The target is phosphoribosyl-ATP pyrophosphatase from Pyrodictiaceae.

Target sequence: MSTTLGFLDHLYKVVLDRIKNPRPGSYTATIAKQGLPFAVKKVLEESGELGIELLVGSRQRVVEEAADLLYHLLVALALKGVDVKDVAKELVKRHESRTR

Starting nanobody, numbered sequentially along the chain: EVQLVESGGGLVQPGGSLTLSCAASGFTFSSVSMAWYRQAPGKKRELVAGIDSEGDTRYMDSVKGRFTISRDNAKNSVYLQMNSLRAEDTAVYYCATKVPIGFGTERVWGQGTLVTVSS

Predicted starting complex, target first:
């Protein structure tokens, strides 16, 4: 399995599938059942925890909290109907505008 | 079942010492970070000390030099040695961790142990 950022595109597709086809025991489906406000709460909480680890934590702690944040961000984006690829396209657009 | 059970709280005079213990079960203890939090009456729960799976530690500023966090992976336990205790250290102390669930983690708390510093 890839350990690159390309995995995030795959994870987004898994997240989307679990939202559309909920299964018992799926954490993603549980978040989706609670809805977008709950997913947003998780994003804000994990963002704050990552901030603490960036300031005073170890590299390993930062990696763990960044993974938590990225996962919950993908869930929130999926619930809003925003593809992670469109986020990447926006960053590419900004980069290309700056190099002009 | 994931459980964290704190012990060692009690009443102590200012300048005294206590050792808090937290016994963990239901997850791979050696692979996660552990932390102590505290909550004083009317205040938000705050991080006191943390220790990651590699043994690296961190402390809030007000306890540096007085408190020491440690872990014993063979006993699935984390400890907080509290020295030079002050009245402002009075709080319920909670052991905490994050355990994997699916692609995310879930924060798990113990039930807490009360520390009262009073003359």
């Amino acid at each position: 399995m890839s350990t690159t950022l390309g995995f995030l595109d795959h994870l987004y597709k898994v997240v989307l599938d679990r939202i559309k086809n909920p299964r018992p025991g799926s954490y993603t489906a549980t978040i989706a059942k609670q809805g977008l406000p709950f997913a947003v709460k998780k994003v804000l909480e994990e963002s704050g925890e990552l901030g603490i680890e960036l300031l005073v934590g170890s590299r390993q702690r930062v990696v763990e909290e960044a993974a938590d944040l990225l996962y919950h961000l993908l869930v929130a984006l999926a619930l809003k109907g925003v593809d992670v690829k469109d986020v990447a396209k926006e960053l590419v657009k900004r980069h290309e505008s700056r190099t002009r | 079942e994931v459980q964290l059970v704190e012990s060692g709280g009690g009443l102590v005079q200012p300048g005294g010492s206590l050792t808090l213990s937290c016994a963990a079960s239901g997850f791979t203890f050696s692979s996660v970070s552990m932390a102590w939090y505290r909550q004083a009456p009317g205040k938000k729960r705050e991080l006191v000390a943390g220790i990651d799976s590699e043994g690296d530690t961190r402390y809030m500023d007000s306890v540096k030099g007085r408190f020491t966090i440690s872990r014993d992976n063979a006993k699935n336990s984390v400890y907080l040695q509290m020295n030079s205790l002050r009245a402002e250290d009075t709080a319920v102390y909670y052991c905490a961790t994050k355990v994997p669930i699916g692609f995310g983690t879930e924060r798990v708390w113990g039930q807490g142990t009360l520390v009262t510093v009073s003359s």

All structures and binding outcomes described here are computed predictions, and none has been measured.

## Candidate 1

The nanobody takes three swaps: Ser33 to Glu in CDR1, Asp56 to His in CDR2 and Gly104 to Glu in CDR3. Ser33 rests against the target's Arg61, while Asp56 only grazes target Ser58, and Gly104 brushes target Asp68 and Tyr71.

The candidate ranks far worse, and the starting design remains the running best. No reliable bound arrangement emerges, so there are no new contacts to read. An acid placed near target Asp68 may be repelled, but any of the swaps could be responsible.

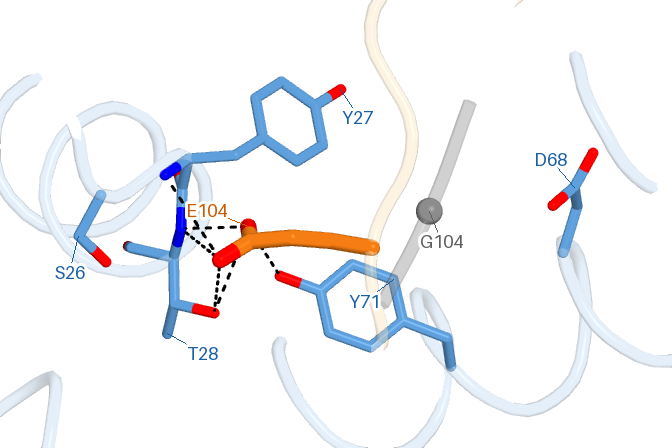
Gly104 to Glu, with the old residue in gray, the new side chain in orange and target residues, including Tyr27, Asp68 and Tyr71, in blue. These views use one predicted model apiece and draw its polar contacts as dashes; only those that persist from model to model count as bonds in the text.

## Candidate 2

The swaps are Asp56 to Ser, Gly104 to Arg and Arg107 to Asn. Of the old residues, only Arg107 in CDR3 has a firm contact, a salt bridge to target Glu49.

Together they are predicted to be harmless but bring no gain, and they are not kept. Arg104 lies against target Tyr27, Tyr71 and His72, while Asn107 finds no lasting partner and binder Ser53 loses its hydrogen bond to target Gln60. The new packing may roughly offset the losses.

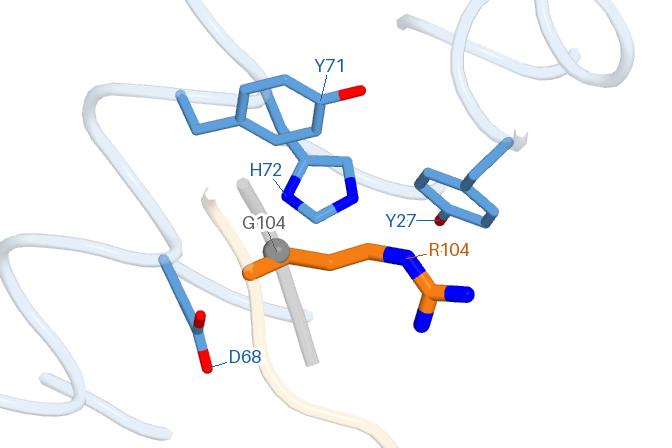
Gly104 to Arg, with target Tyr27, Asp68, Tyr71 and His72.

## Candidate 3

Gly104 to Ala is the only swap, adding a methyl group where the binder just brushes target Asp68 and Tyr71.

This design is predicted to bind better and becomes the running best. Ala104 sits against target Tyr27 and Tyr71. The methyl probably fills space beside these aromatic rings without adding charge, and alanine may also make the loop less flexible.

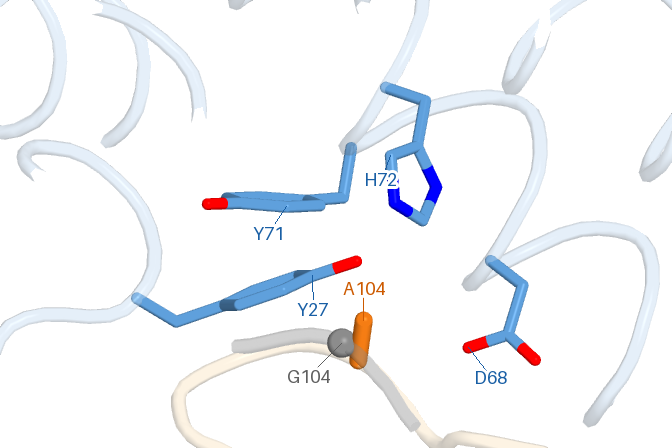
Gly104 to Ala, beside target Tyr27, Asp68, Tyr71 and His72.

## Candidate 4

This candidate combines Glu54 to Thr, Arg58 to Met and Thr105 to Tyr. In CDR2, Glu54 grazes target Gln60, and Arg58 lies along target Val56 and Gly57, forming a salt bridge with Glu53 while close to the like-charged Arg61. In CDR3, Thr105 hydrogen-bonds to target Asp68 through both backbone and side chain.

The calculation disfavors the set, so it is dropped. Met58 keeps the contact with Val56 and Gly57 but cannot pair with Glu53, and Tyr105 retains only the backbone bond. Either lost polar interaction could account for the decline.

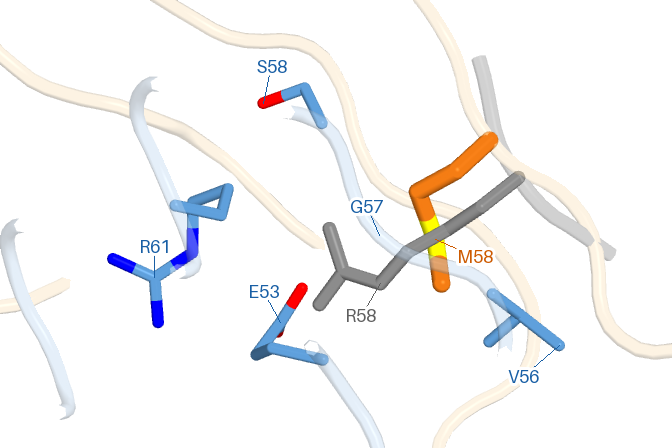
Arg58 to Met, with target Glu53, Val56, Gly57 and Arg61.

## Candidate 5

Glu54 to Leu comes with Lys98 to Asp. Glu54 is marginal to the interface, whereas Lys98 in CDR3 forms salt bridges with target Glu46, Glu65 and Asp68.

The result is expected to be a weaker binder, and the running best stands. Leu54 has no stable contact. Asp98 pairs with target Arg61 but also sits near Glu65. Replacing a positive charge with a negative one beside an acidic cluster is the likelier cause, though it is not tested alone.

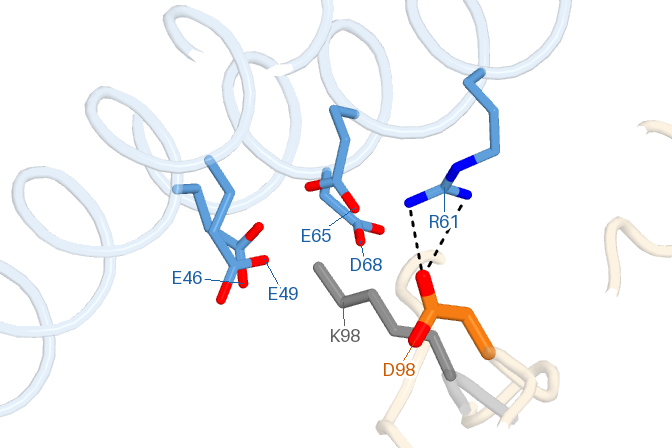
Lys98 to Asp, among target Glu46, Glu49, Arg61, Glu65 and Asp68.

## Candidate 6

Ile101 to Trp enlarges a CDR3 side chain that leans on target Tyr27.

The swap is predicted to be harmful and is not kept. Trp101 still meets Tyr27 and adds a hydrogen bond to the backbone of target Gly25, but binder Phe103 loses touch with target Val14. The bulky indole may shift the loop, gaining a contact at the expense of a more useful one.

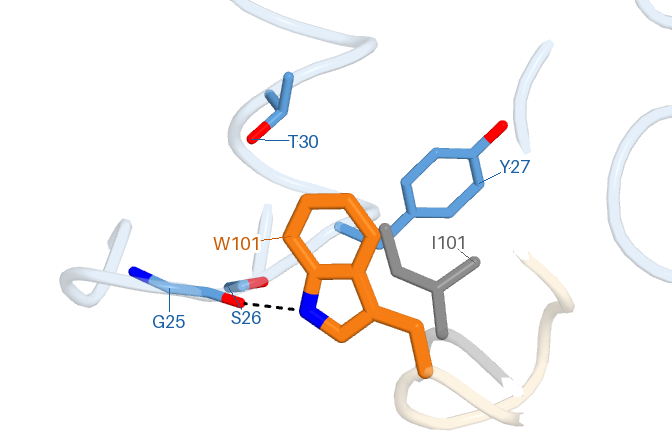
Ile101 to Trp, with target Gly25, Ser26, Tyr27 and Thr30.

## Candidate 7

The swaps are Ser53 to Thr, Arg58 to Gly and Ala104 to Ser. Ser53 hydrogen-bonds to target Gln60, Arg58 pairs with target Glu53 near Arg61, and Ala104 touches target Tyr27 and Tyr71.

The calculation favors this candidate, and all three swaps enter the running best. Thr53 keeps the bond to Gln60, and Ser104 keeps the tyrosine contacts while bonding to target Asp68. Gly58 gives up the salt bridge, but the binder's framework residue Leu47 now settles against target Ile52 and Val56. Removing the arginine may relieve repulsion from Arg61 and let these nonpolar surfaces meet, although no single swap can be credited.

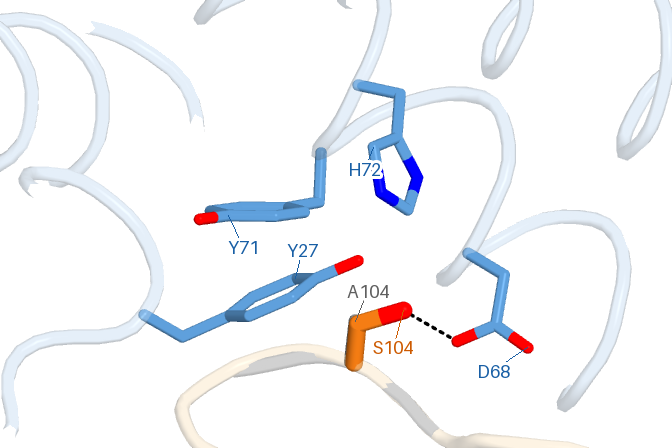
Ala104 to Ser, with target Tyr27, Asp68, Tyr71 and His72.

## Candidate 8

Tyr59 to Ile joins Phe103 to Leu and Ser104 to Phe. Tyr59 in CDR2 skims target Val56, Phe103 nestles against target Leu11, Val14 and Tyr71, and Ser104 contacts target Tyr27, Tyr71 and Asp68.

Predicted binding is far worse, and the swaps are discarded. Leu103 no longer reaches Val14. Phe104 spreads over target Tyr27, Ile31, Tyr71 and His72, but the hydrogen bonds to Asp68 from position 104 and the Thr105 backbone are gone. A rigid ring may push the loop out of place, compounding the poorer fit at 103.

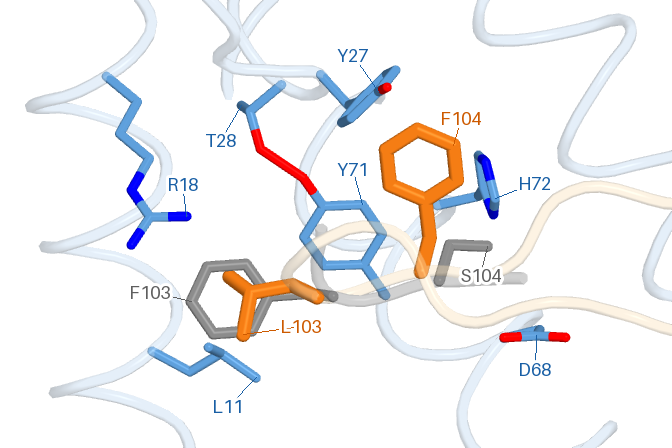
Ser104 to Phe and Phe103 to Leu, with target Leu11, Tyr27, Asp68, Tyr71 and His72.

## Candidate 9

Glu54 to Gly is paired with Ser104 to Ala. Glu54 hardly reaches target Gln60, while Ser104 lies against the target tyrosines and bonds to Asp68.

The pair is predicted to be helpful and is carried forward. Gly54 remains marginal, and Ala104 keeps the tyrosine packing without the hydrogen bond, which therefore seems dispensable. The contacts do not explain the gain, though glycine might suit the shape of the CDR2 loop.

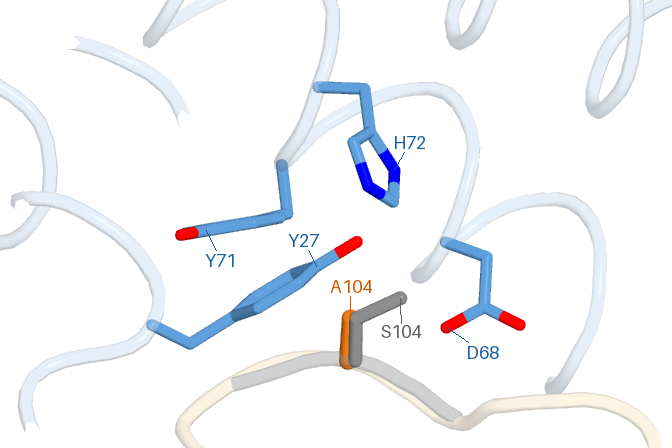
Ser104 to Ala, beside target Tyr27, Asp68, Tyr71 and His72.

## Candidate 10

Here the swaps are Asp52 to Gln and Phe103 to Ser. Asp52 in CDR2 hydrogen-bonds to target Ser58 and rests on Gln60, and Phe103 covers target Leu11, Val14 and Tyr71.

This design ranks far worse, leaving the running best unchanged. It cannot be placed on the target with confidence. Plausibly, disturbing anchors in both loops at once leaves too little to hold the nanobody in position.

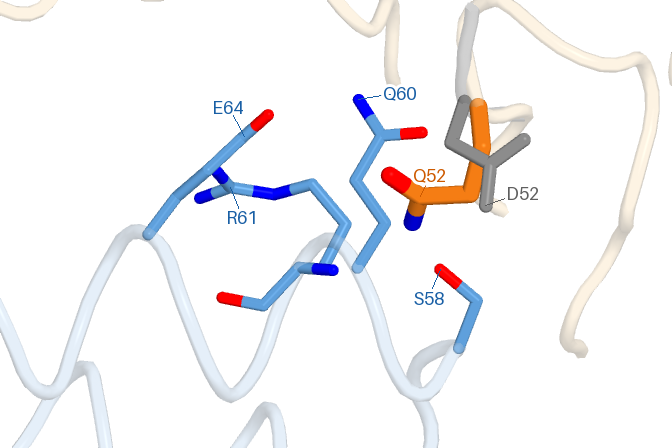
Asp52 to Gln, with the variant laid onto the earlier design's pose beside target Ser58, Gln60, Arg61 and Glu64.

## Candidate 11

Gly54 to Asp, Tyr59 to Phe and Phe103 to Leu come together. Gly54 and Tyr59 lightly touch target Gln60 and Val56, respectively, and Phe103 occupies the target's Leu11, Val14 and Tyr71 patch.

A weaker binder is expected, so nothing is kept. Positions 54 and 59 stay peripheral, while Leu103 contacts only Tyr71. Leucine is hydrophobic but seems unable to span the patch as the phenyl ring does. Losing Gly54 may also contribute.

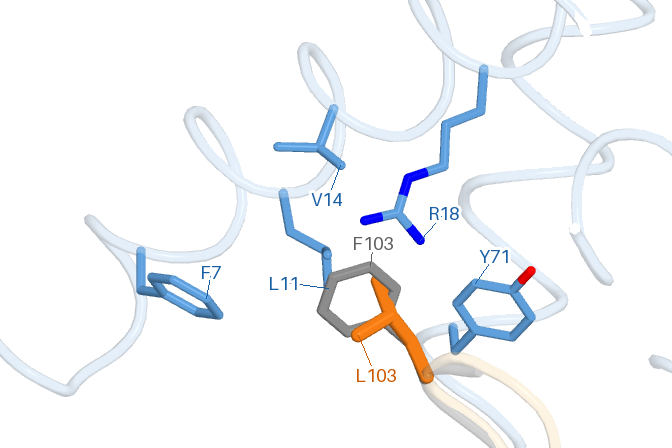
Phe103 to Leu, with target Phe7, Leu11, Val14 and Tyr71.

## Candidate 12

The swaps are Gly54 to Glu, Gly58 to Tyr and Ala104 to Gly. Gly54 grazes target Gln60, Gly58 grazes target Val56, and Ala104 presses against target Tyr27 and Tyr71.

The combination is disfavored by the calculation and set aside. Glu54 now rests on Gln60, and Tyr58 covers target Val56, Gly57, Ser58 and Arg61, but Gly104 only skims the tyrosines. Given candidate 3, the missing methyl is a likely cost, and the added CDR2 contacts do not appear to repay it.

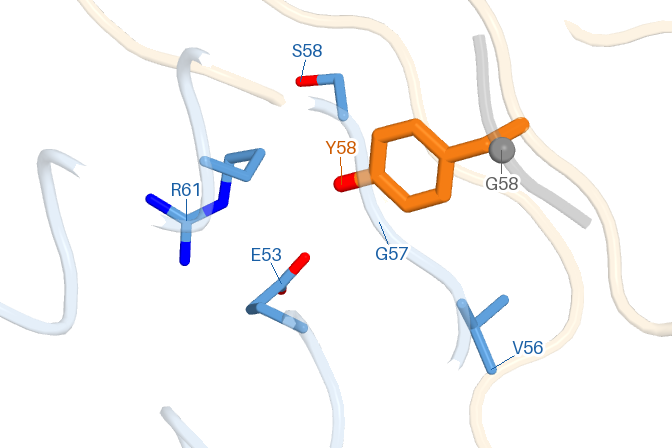
Gly58 to Tyr, with target Glu53, Val56, Gly57, Ser58 and Arg61.

## Candidate 13

Ala104 to Asp is tested alone, replacing the methyl that touches target Tyr27 and Tyr71.

The swap is predicted to be very harmful, and alanine stays. Asp104 hydrogen-bonds to target Tyr27 and His72, but its charge sits near target Glu46 and Asp68, and the backbone of binder Thr105 loses its bond to Asp68. Repulsion probably outweighs the new bonds, which is also consistent with Glu104 in candidate 1 and Arg104 in candidate 2.

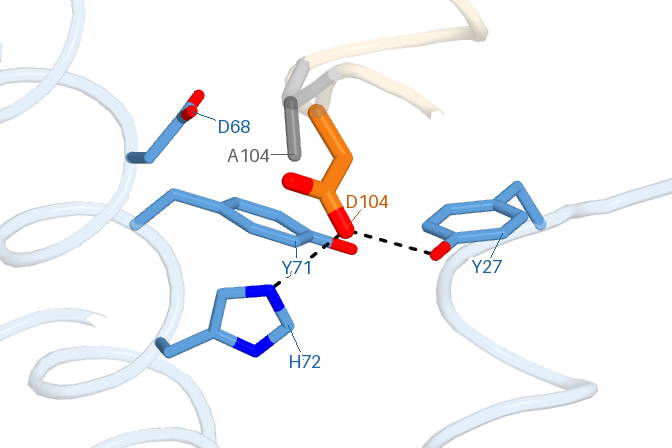
Ala104 to Asp, with target Tyr27, Asp68, Tyr71 and His72.

## Candidate 14

Asp56 to Tyr accompanies Phe103 to Val. Asp56 makes glancing contact with target Ser58, and Phe103 spans target Leu11, Val14 and Tyr71.

The candidate ranks worse and is not adopted. Tyr56 lies against Ser58 and binder Ser33 gains a hydrogen bond to target Gln60, but Val103 reaches only Tyr71. Uncovering Leu11 and Val14 is the probable cost.

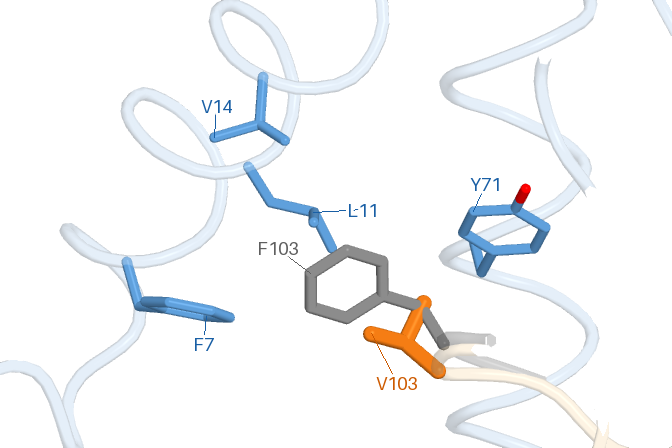
Phe103 to Val, beside target Phe7, Leu11, Val14 and Tyr71.

## Candidate 15

Asp52 to Glu keeps the charge and adds a methylene to the side chain that bonds to target Ser58 and rests on Gln60.

The design is expected to be a much weaker binder, so Asp52 stays. Glu52 keeps the same partners, yet binder Thr53 loses its bond to Gln60 and binder Ser33 leaves target Arg61. The longer side chain may hold its neighbors away from the target, so even a conservative swap can be costly.

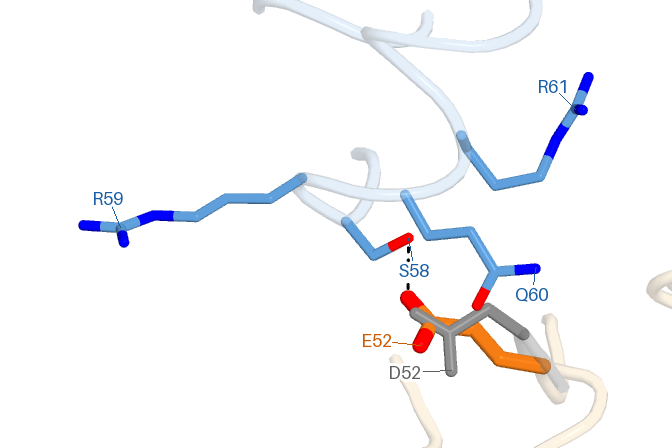
Asp52 to Glu, with target Ser58, Arg59, Gln60 and Arg61.

## Candidate 16

The swaps are Asp56 to Glu, Gly58 to Ala and Phe103 to Thr. Asp56 and Gly58 just reach target Ser58 and Val56, respectively, while Phe103 lies on target Leu11, Val14 and Tyr71.

The calculation strongly disfavors the set, and the running best holds. Glu56 stays marginal, Ala58 meets target Gly57, and Thr103 loses Val14. A small polar residue probably suits this hydrophobic patch poorly, though the other swaps may share the blame.

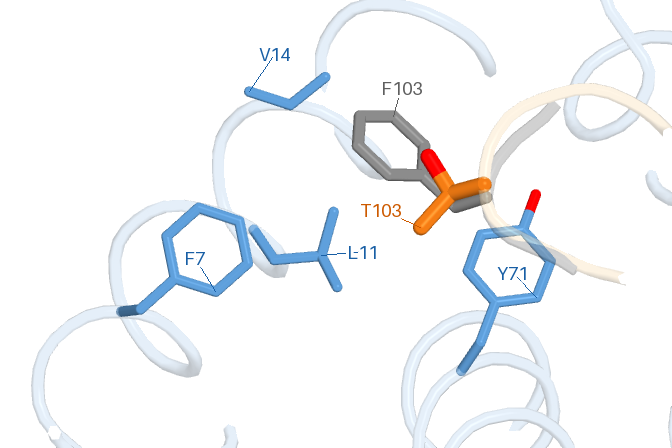
Phe103 to Thr, with target Phe7, Leu11, Val14 and Tyr71.

## The overall best

Candidate 9 is the overall best, carrying Ser53 to Thr, Glu54 to Gly, Arg58 to Gly and Gly104 to Ala. It ranks far better than the start, and its interface is predicted with moderate confidence.

Its sequence: EVQLVESGGGLVQPGGSLTLSCAASGFTFSSVSMAWYRQAPGKKRELVAGIDTGGDTGYMDSVKGRFTISRDNAKNSVYLQMNSLRAEDTAVYYCATKVPIGFATERVWGQGTLVTVSS

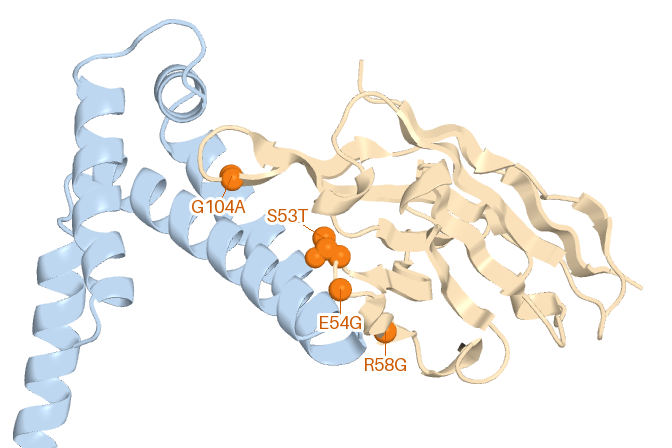
The whole final complex, with the target in pale blue, the binder in pale orange and the side chains that differ from the start as orange spheres.

## What this target wants

In CDR3, the predictions favor Phe103 across target Leu11, Val14 and Tyr71. Every candidate with a smaller residue there ranks worse, although each carries other swaps too. They also favor a small, neutral alanine at 104 against target Tyr27 and Tyr71, and isoleucine over tryptophan at 101. The target's acidic cluster of Glu46, Glu49, Glu65 and Asp68 appears well served by the binder's positive Lys98, with Thr105 hydrogen-bonding to Asp68.

In CDR2, the predictions favor the short Asp52 bonding to target Ser58, with a small hydroxyl side chain at 53 reaching target Gln60. Nearby, binder Ser33 rests on target Arg61. Glycines at 54 and 58, with framework Leu47 against target Ile52 and Val56, are favored only on the evidence of combined swaps.

The calculations argue against acids at binder position 104 and probably 98, a longer acid at 52, and swaps that cost Phe103 its contact with target Val14 or Thr105 its bonds to target Asp68. Across these candidates, they favor preserving the fit of those anchors over adding contacts with larger side chains.